The target was a bacterial 2Fe-2S iron-sulfur cluster-binding protein.

Target sequence: MNADLANQTLGGKVQFEKSGLEASSEGDASLLEIAEASGLTPRHGCRMGICHQCSCRKTSGTVMNRLTGNTSGPGDESIQLCISIPHGPVAIDV

Starting minibinder: SPLSSAEEIRNMRIFLKVLIKHVDEKIEGVDEKDPKEVKKLLEEAAEEAAEDAGVENADEFAKLLKEAAKKIPKIVLDGIKELKKAFEAAEAS

Structure prediction before any mutation:
Amino acid sequence: MNADLANQTLGGKVQFEKSGLEASSEGDASLLEIAEASGLTPRHGCRMGICHQCSCRKTSGTVMNRLTGNTSGPGDESIQLCISIPHGPVAIDV
Amino acid sequence: SPLSSAEEIRNMRIFLKVLIKHVDEKIEGVDEKDPKEVKKLLEEAAEEAAEDAGVENADEFAKLLKEAAKKIPKIVLDGIKELKKAFEAAEAS
């Protein structure tokens, strides 16, 4: 069994740690889109992963870059909200 | 009818690949330390990419890029170079 096939479930529960909000993803929405649908207004610019104005801290969980297909590690790192899809449960400093 | 999220992402990827090609074609002779020259490069490349990409909502992608290029042109150019490398790495794997 190829491990890549086991990791194809997109979406999940999103914890917005600064605001205290929580959302559930449908699987293909970016974290920026999820935050906006929840009533939050995170920083953004180009929405295409080039200007870095949507960068924020992910404290836990895995995201996938929807432009490249690459996945993050499961821990604390900087991500770009506009191109990052939850890949399972994720916590974001928003 | 509005595009699905997956269709929009596919179109964005297509637009960005075409954008990278136009930036590569135009960047020779541009003084990358001059924000006015970088802004002009990016605006022209964005407009040409919107024409050439052949995808729905390409004009919106170009508008967003030009708005960012107006405010932070150097950061946008650097981000395009980073994205080019990321696409090349993904294709090599």
């Amino acid at each position: 069994m190829n491990a890549d096939l086991a990791n194809q479930t997109l979406g999940g529960k999103v914890q917005f740690e600064k605001s205290g909000l929580e959302a559930s993803s449908e699987g293909d929405a970016s974290l920026l889109e999820i935050a906006e649908a929840s009533g939050l207004t995170p920083r953004h610019g180009c929405r295409m992963g080039i200007c870095h104005q949507c960068s924020c801290r992910k404290t836990s969980g895995t995201v996938m870059n929807r432009l490249t297909g690459n996945t993050s590690g499961p821990g604390d790192e900087s991500i770009q909200l506009c191109i990052s899809i939850p890949h399972g449960p994720v916590a974001i400093d928003v | 009818s509005p595009l699905s999220s997956a269709e929009e992402i596919r179109n964005m990827r297509i637009f960005l690949k075409v954008l990278i090609k136009h930036v590569d074609e135009k960047i020779e002779g541009v003084d990358e330390k001059d924000p006015k020259e970088v802004k002009k490069l990016l605006e022209e490349a964005a407009e040409e990419a919107a024409e050439d990409a052949g995808v729905e909502n390409a004009d919106e992608f170009a508008k967003l890029l030009k708005e960012a290029a107006k405010k932070i042109p150097k950061i946008v150019l650097d981000g395009i170079k980073e994205l080019k490398k990321a696409f090349e790495a993904a294709e090599a794997s």

Every structure and binding outcome here came from prediction, and nothing was measured.

The first step made the substitutions R13Q and L16F, which produced much weaker predicted binding. In the starting design, the binder's Arg13 hydrogen-bonded to the backbone of target Arg66 and Leu67, and its Leu16 lay against target Met48, Ile50 and Leu67. The variant had no reliable docked position, so the starting design remained the baseline.

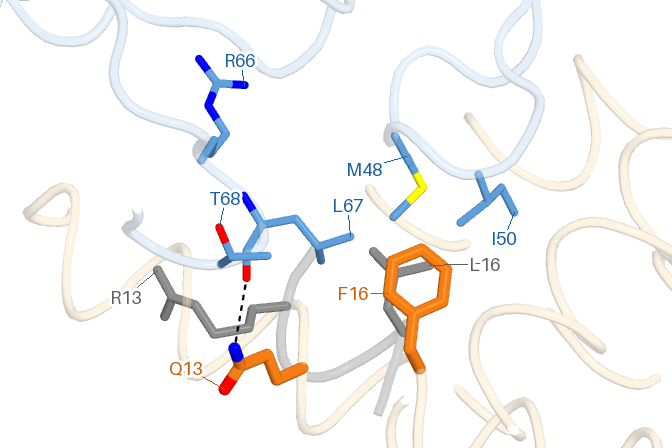
L16F and R13Q near target Met48, Ile50, Arg66 and Leu67, with old side chains gray, new ones orange and target residues blue. Only one of the repeated predictions is pictured each time, with dashes for its possible hydrogen bonds; only those that persist from model to model count as bonds in the text.

Our calculations indicated that L16S with L83F disfavored complex formation. Serine removed most of the binder's nonpolar side chain at 16, while phenylalanine enlarged a leucine that had only grazed target Ile50 and Leu67. The model could not place this variant with confidence.

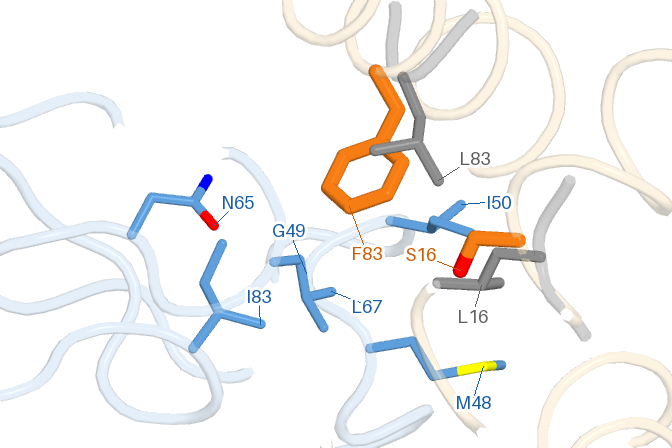
L83F and L16S near target Met48, Ile50 and Leu67.

When A6S, R13H and V76L were modeled together, the complex was greatly destabilized, and its arrangement became uncertain. The binder's Ala6 and Val76 had made only marginal contacts, so the likeliest cause was replacing Arg13 with a histidine too short to reach the same target backbone.

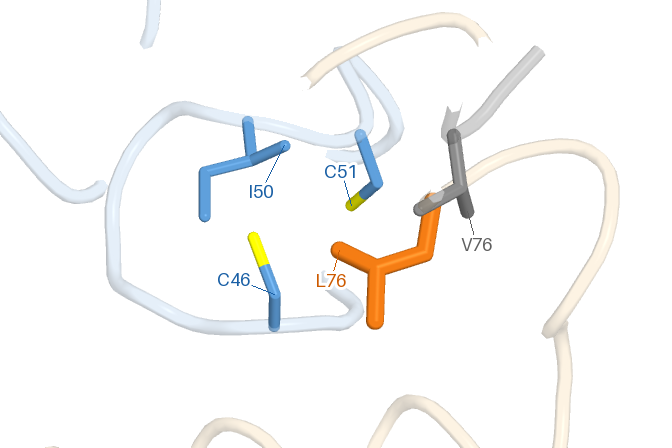
V76L beside target Cys46, Ile50 and Cys51.

As a variant of the baseline, I9H with R13F was predicted to be a weaker binder. The binder's Ile9 had rested on target Arg66, and phenylalanine at 13 could not donate arginine's side-chain hydrogen bonds. No dependable complex emerged.

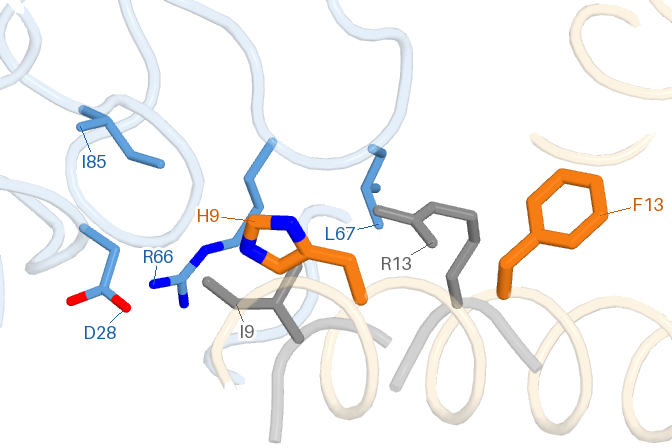
I9H and R13F near target Asp28, Arg66 and Leu67.

Predicted binding after I9T and A68V was stronger. The binder's Thr9, on helix 1, still lay against target Arg66 and added a hydrogen bond to it. On helix 3, Ala68 had just brushed target Cys46, whereas the larger valine met Gly45, Cys46 and Cys51. Either gain could have helped, and both substitutions entered the baseline.

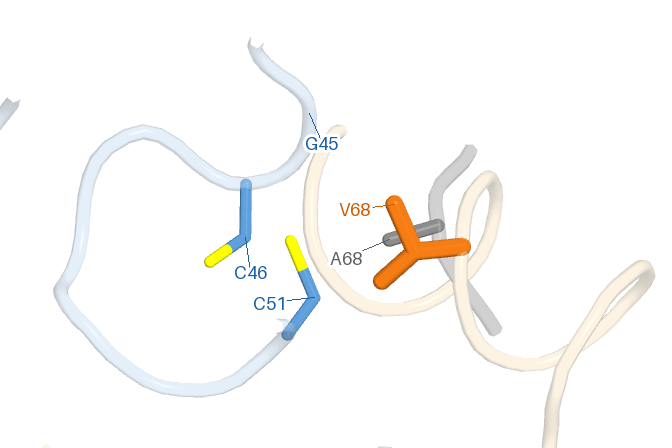
A68V beside target Gly45, Cys46 and Cys51.

The S4R, F61Y, G79K variant showed sharply reduced binding in the prediction. Binder position 4 still had no lasting target contact, and Tyr61 sat on target Met48 as phenylalanine had. Lys79 pressed on target Ile50 and Cys51, and binder Leu65 also settled onto Ile50. However, binder Ile75 left target Cys51, and binder Glu82 lost its hydrogen bond to target His52. A long lysine in place of glycine may have pushed helix 4 out of position.

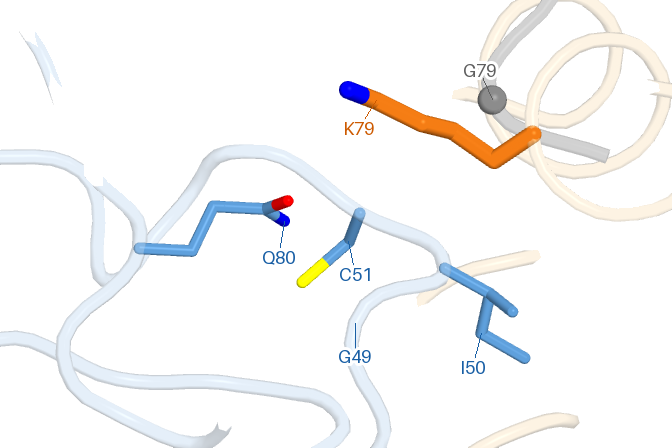
G79K near target Gly49, Ile50 and Cys51.

What L16Q and L65E produced was far weaker computed binding, with no trustworthy placement on the target. Both binder leucines had faced target Met48 and Ile50, although Leu65 only lightly. Burying an amide and a charge against that nonpolar surface was probably costly.

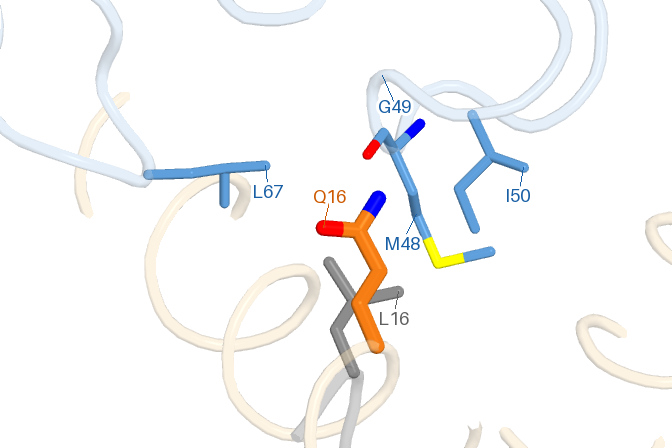
L16Q near target Met48, Ile50 and Leu67, with the variant laid onto the earlier design's pose.

The calculations indicated that S5T with V68K disfavored association. The binder's Thr5 made fuller contact with target Asp28 than serine had, and Lys68 touched the same target residues as valine: Gly45, Cys46 and Cys51. These contacts did not explain the decline, though lysine's charge may have been poorly accommodated there.

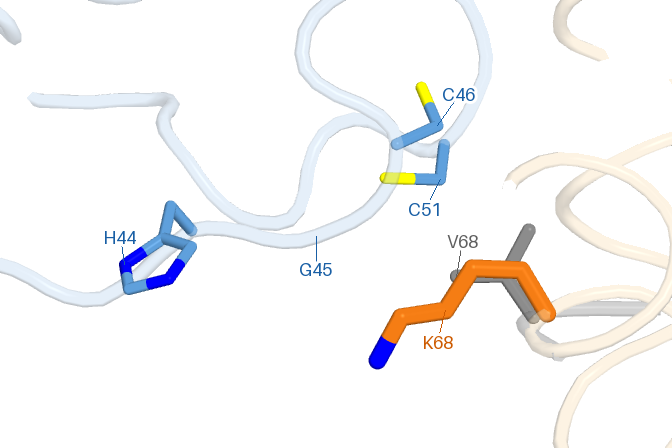
V68K beside target His44, Gly45, Cys46 and Cys51.

When R13Q and F61I were modeled, the complex was strongly destabilized and had no well-defined geometry. Glutamine again replaced the binder arginine that bonded to the target backbone, while a shorter, branched isoleucine replaced the ring resting on target Met48. Their separate effects were unknown.

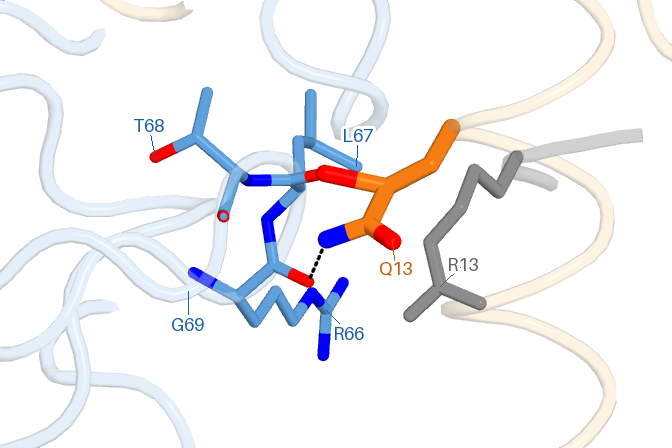
R13Q near target Arg66, Leu67 and Thr68.

Relative to the baseline, the S5P, I80V, L83R variant was a stronger predicted binder. The binder's Pro5 settled against target Asp28, and its backbone hydrogen-bonded to target Arg66. Val80 retained isoleucine's contact with target Ile50. Arg83 lay along target Ile50 and Leu67, which leucine had scarcely reached, plausibly using its long hydrocarbon stem while keeping its charge exposed. All three were carried forward.

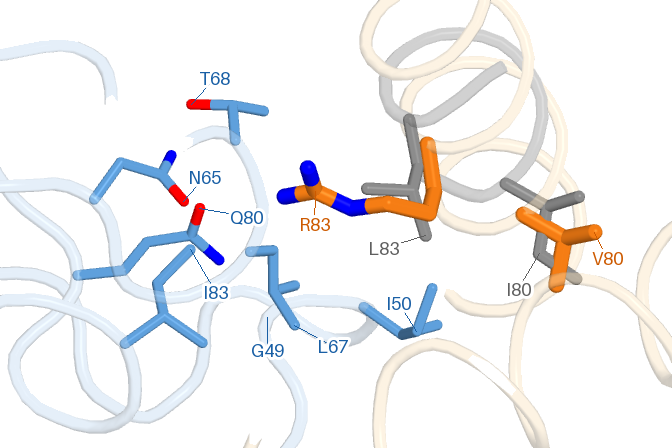
L83R and I80V near target Ile50, Asn65 and Leu67.

Modeled binding after R13M and E82K was much weaker. The binder's Met13 touched target Leu67 but could not make arginine's hydrogen bonds to the backbone. Lys82 reversed the charge of binder Glu82 and gave up its hydrogen bond to target His52, leaving only a glancing contact. Polar anchors on helices 1 and 4 thus disappeared together.

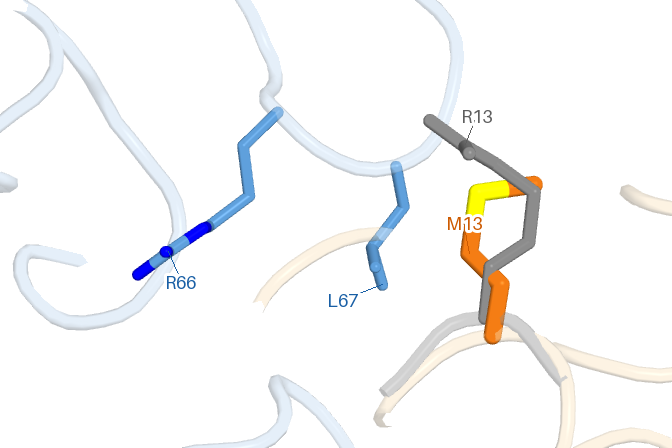
R13M beside target Arg66 and Leu67.

The P5S, R83Y variant showed greatly reduced predicted binding. The binder's restored Ser5 stayed on target Asp28 and traded the bond to Arg66 for one to Glu33. Tyr83 hydrogen-bonded to the backbone of target Met48 and spread over Gly49, Ile50, Leu67 and Thr68. Binder Val76 gained contact with target Ile50, but binder Leu16 lost target Leu67. The bulky ring may have displaced more useful packing than it supplied.

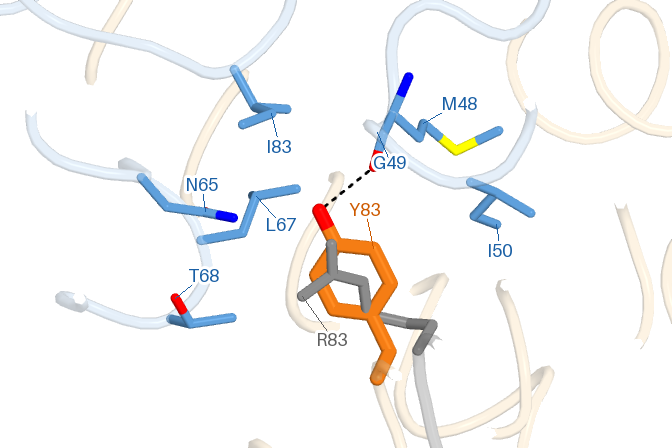
R83Y among target Met48, Gly49, Ile50, Leu67 and Thr68.

The next step, L16G with V76Y, produced far weaker predicted binding and no credible docking. Glycine stripped away the binder side chain spanning target Met48, Ile50 and Leu67, and may also have loosened helix 1. Tyrosine added considerable bulk where binder Val76 had skimmed target Ile50 and Cys51.

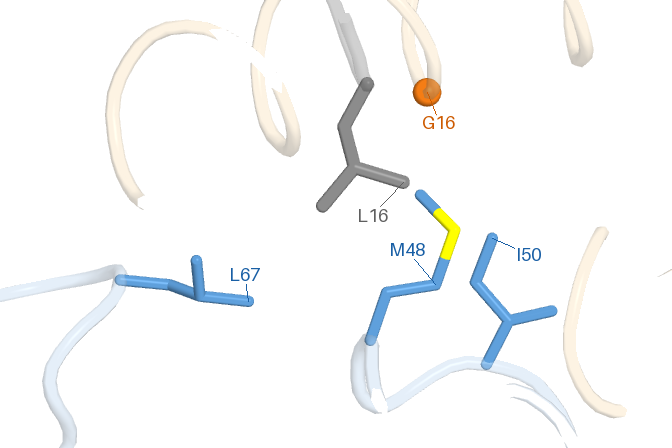
L16G near target Met48, Ile50 and Leu67.

Our calculations indicated that R13F, L65M and A90F together disfavored complex formation. The binder's Met65 kept leucine's contacts with target Met48 and Ile50, and Phe90 stayed on target Thr68. Phe13, however, hardly reached target Leu67 and lacked the backbone hydrogen bonds, a plausible cause of the decline. Elsewhere, binder Met12 gained target Arg66, and binder Val80 lost target Ile50.

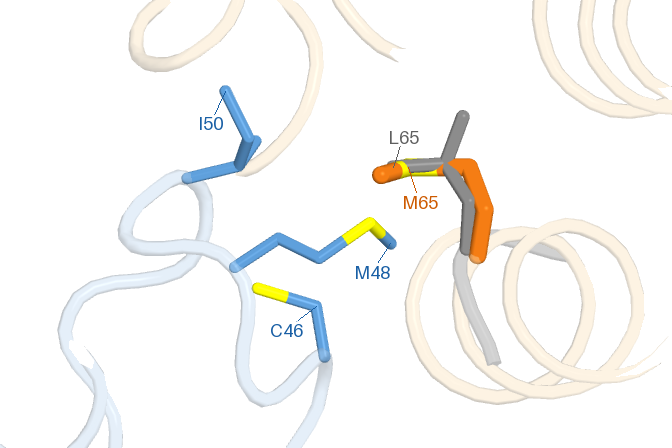
L65M near target Cys46, Met48 and Ile50.

When L16V and L65Y were modeled, the complex was severely destabilized, leaving the binder's position in doubt. Both binder leucines had been seated on target Met48 and Ile50. Valine was nonpolar but shorter and tyrosine was larger, suggesting that shape mattered here as well as hydrophobicity.

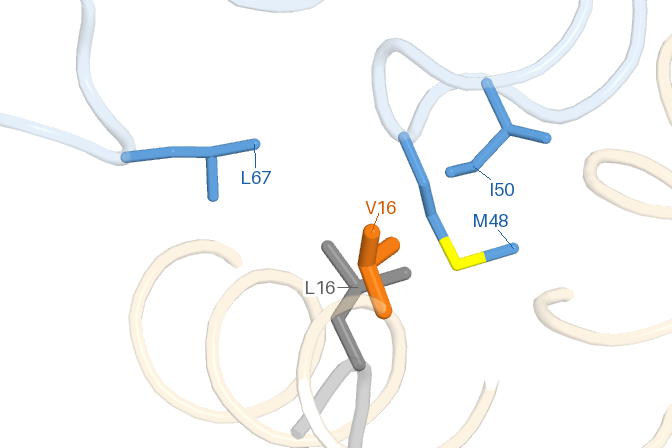
L16V near target Met48, Ile50 and Leu67, with the variant superimposed on the earlier design's pose.

As a variant of the baseline, P5R with M12H and E82M was expected to be a much weaker binder. The binder's Arg5 formed salt bridges with target Asp28 and Glu33, but lost proline's backbone bond to target Arg66 and brought a like charge close to it. His12 kept target Met48 but not Leu67, and Met82 touched target His52 without a hydrogen bond. Binder Arg83 exchanged contact with target Ile50 for a bond to the Gly49 backbone, and binder Leu64 left target Arg47. The salt bridges apparently could not offset these losses.

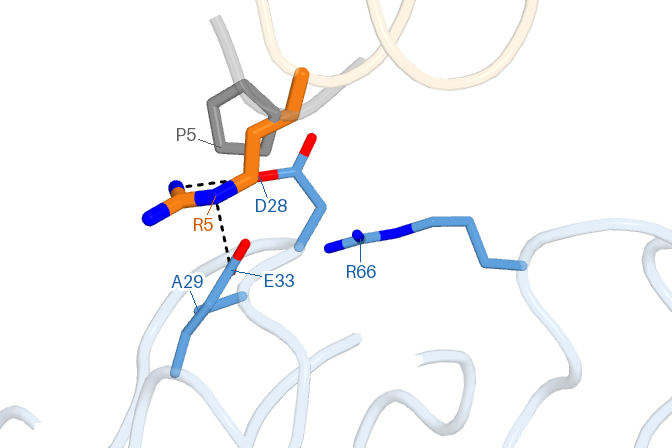
P5R near target Asp28, Ala29, Glu33 and Arg66.

Computed binding after L16A and F87D was much weaker, and no convincing complex formed. The binder's Leu16 and Phe87 had both covered target Leu67. Alanine probably left a gap, while aspartate offered a charge to a nonpolar surface.

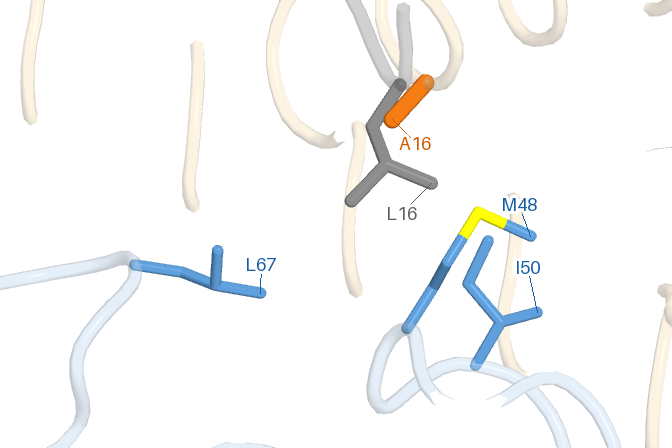
L16A near target Met48, Ile50 and Leu67.

The F61M, K85E variant showed improved predicted binding. The binder's Met61 remained on target Met48, perhaps fitting more flexibly than the ring, while position 85 had no lasting target contact before or after. Binder Glu8 gained a salt bridge to target Arg66, and binder Met12 also reached that residue. Binder Arg13 lost its bond to the target Arg66 backbone but kept the one to Leu67 and now lay against that residue. Neither substitution could be credited alone, and both joined the baseline.

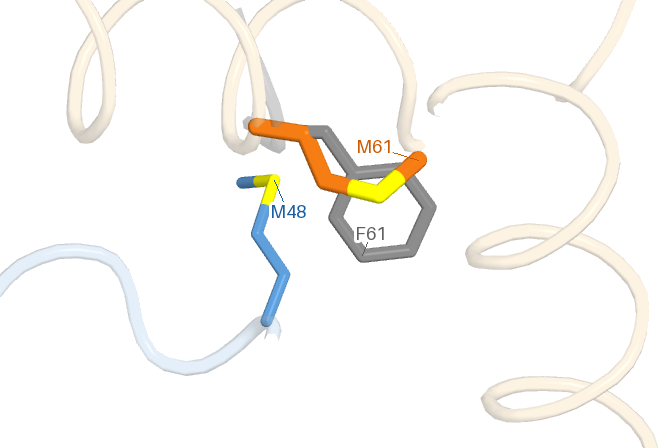
F61M beside target Met48.

What R13A, L16M and F87Y produced was far weaker modeled binding. The binder's Ala13 could not hydrogen-bond to target Leu67 as arginine had, and Met16 held target Met48 and Ile50 but lost Leu67. Tyr87 kept target Leu67 and added Thr68. Contacts also shifted on helices 1, 3 and 4, but the weakened hold on target Leu67 seemed the likeliest explanation.

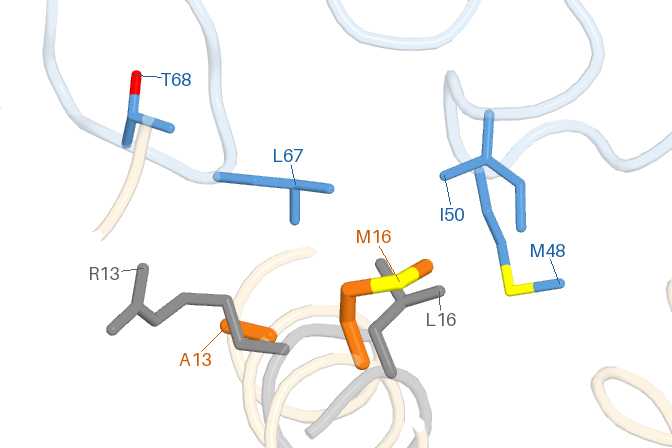
L16M and R13A near target Met48, Ile50, Leu67 and Thr68.

The best design carried S5P, I9T, F61M, A68V, I80V, L83R and K85E. It was predicted to bind far better than the starting design, with a confidently modeled interface.

Final sequence: SPLSPAEETRNMRIFLKVLIKHVDEKIEGVDEKDPKEVKKLLEEAAEEAAEDAGVENADEMAKLLKEVAKKIPKIVLDGVKERKEAFEAAEAS

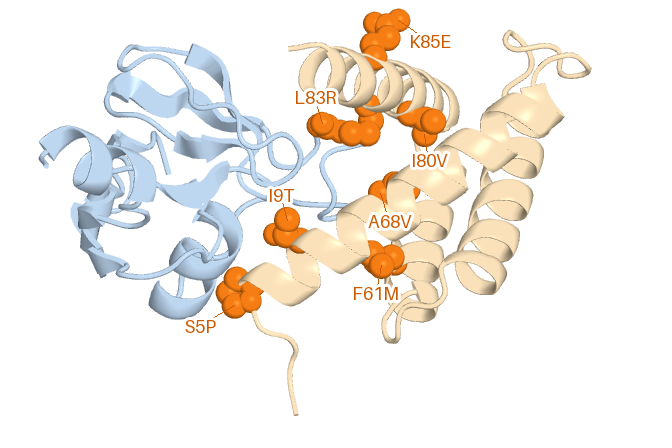
The final complex, with the target pale blue, the binder pale orange and side chains that differ from the start shown as orange spheres.

Overall, the predictions favored close nonpolar coverage of target Met48, Ile50 and Leu67, centered on binder Leu16. Binder Met12, Phe15, Met61, Leu65, Val76, Val80, Phe87 and the stem of Arg83 completed that surface, and a compact valine at 68 suited target Gly45 and Cys51. Around it, the favored polar contacts were binder Arg13 to the target Leu67 backbone, binder Glu82 to target His52, and binder Glu8, Thr9 and the Pro5 backbone to target Arg66.

The predictions argued most consistently against replacing binder Leu16 or Arg13: every variant that did so fared worse, although each carried other substitutions too. With the same caveat, they disfavored losing Glu82, placing lysine at 68 or 79, introducing acids at 65 or 87, and putting aromatic bulk at 65, 76 or 83. Extra contacts or salt bridges did not improve predicted binding when established contacts were lost along the way.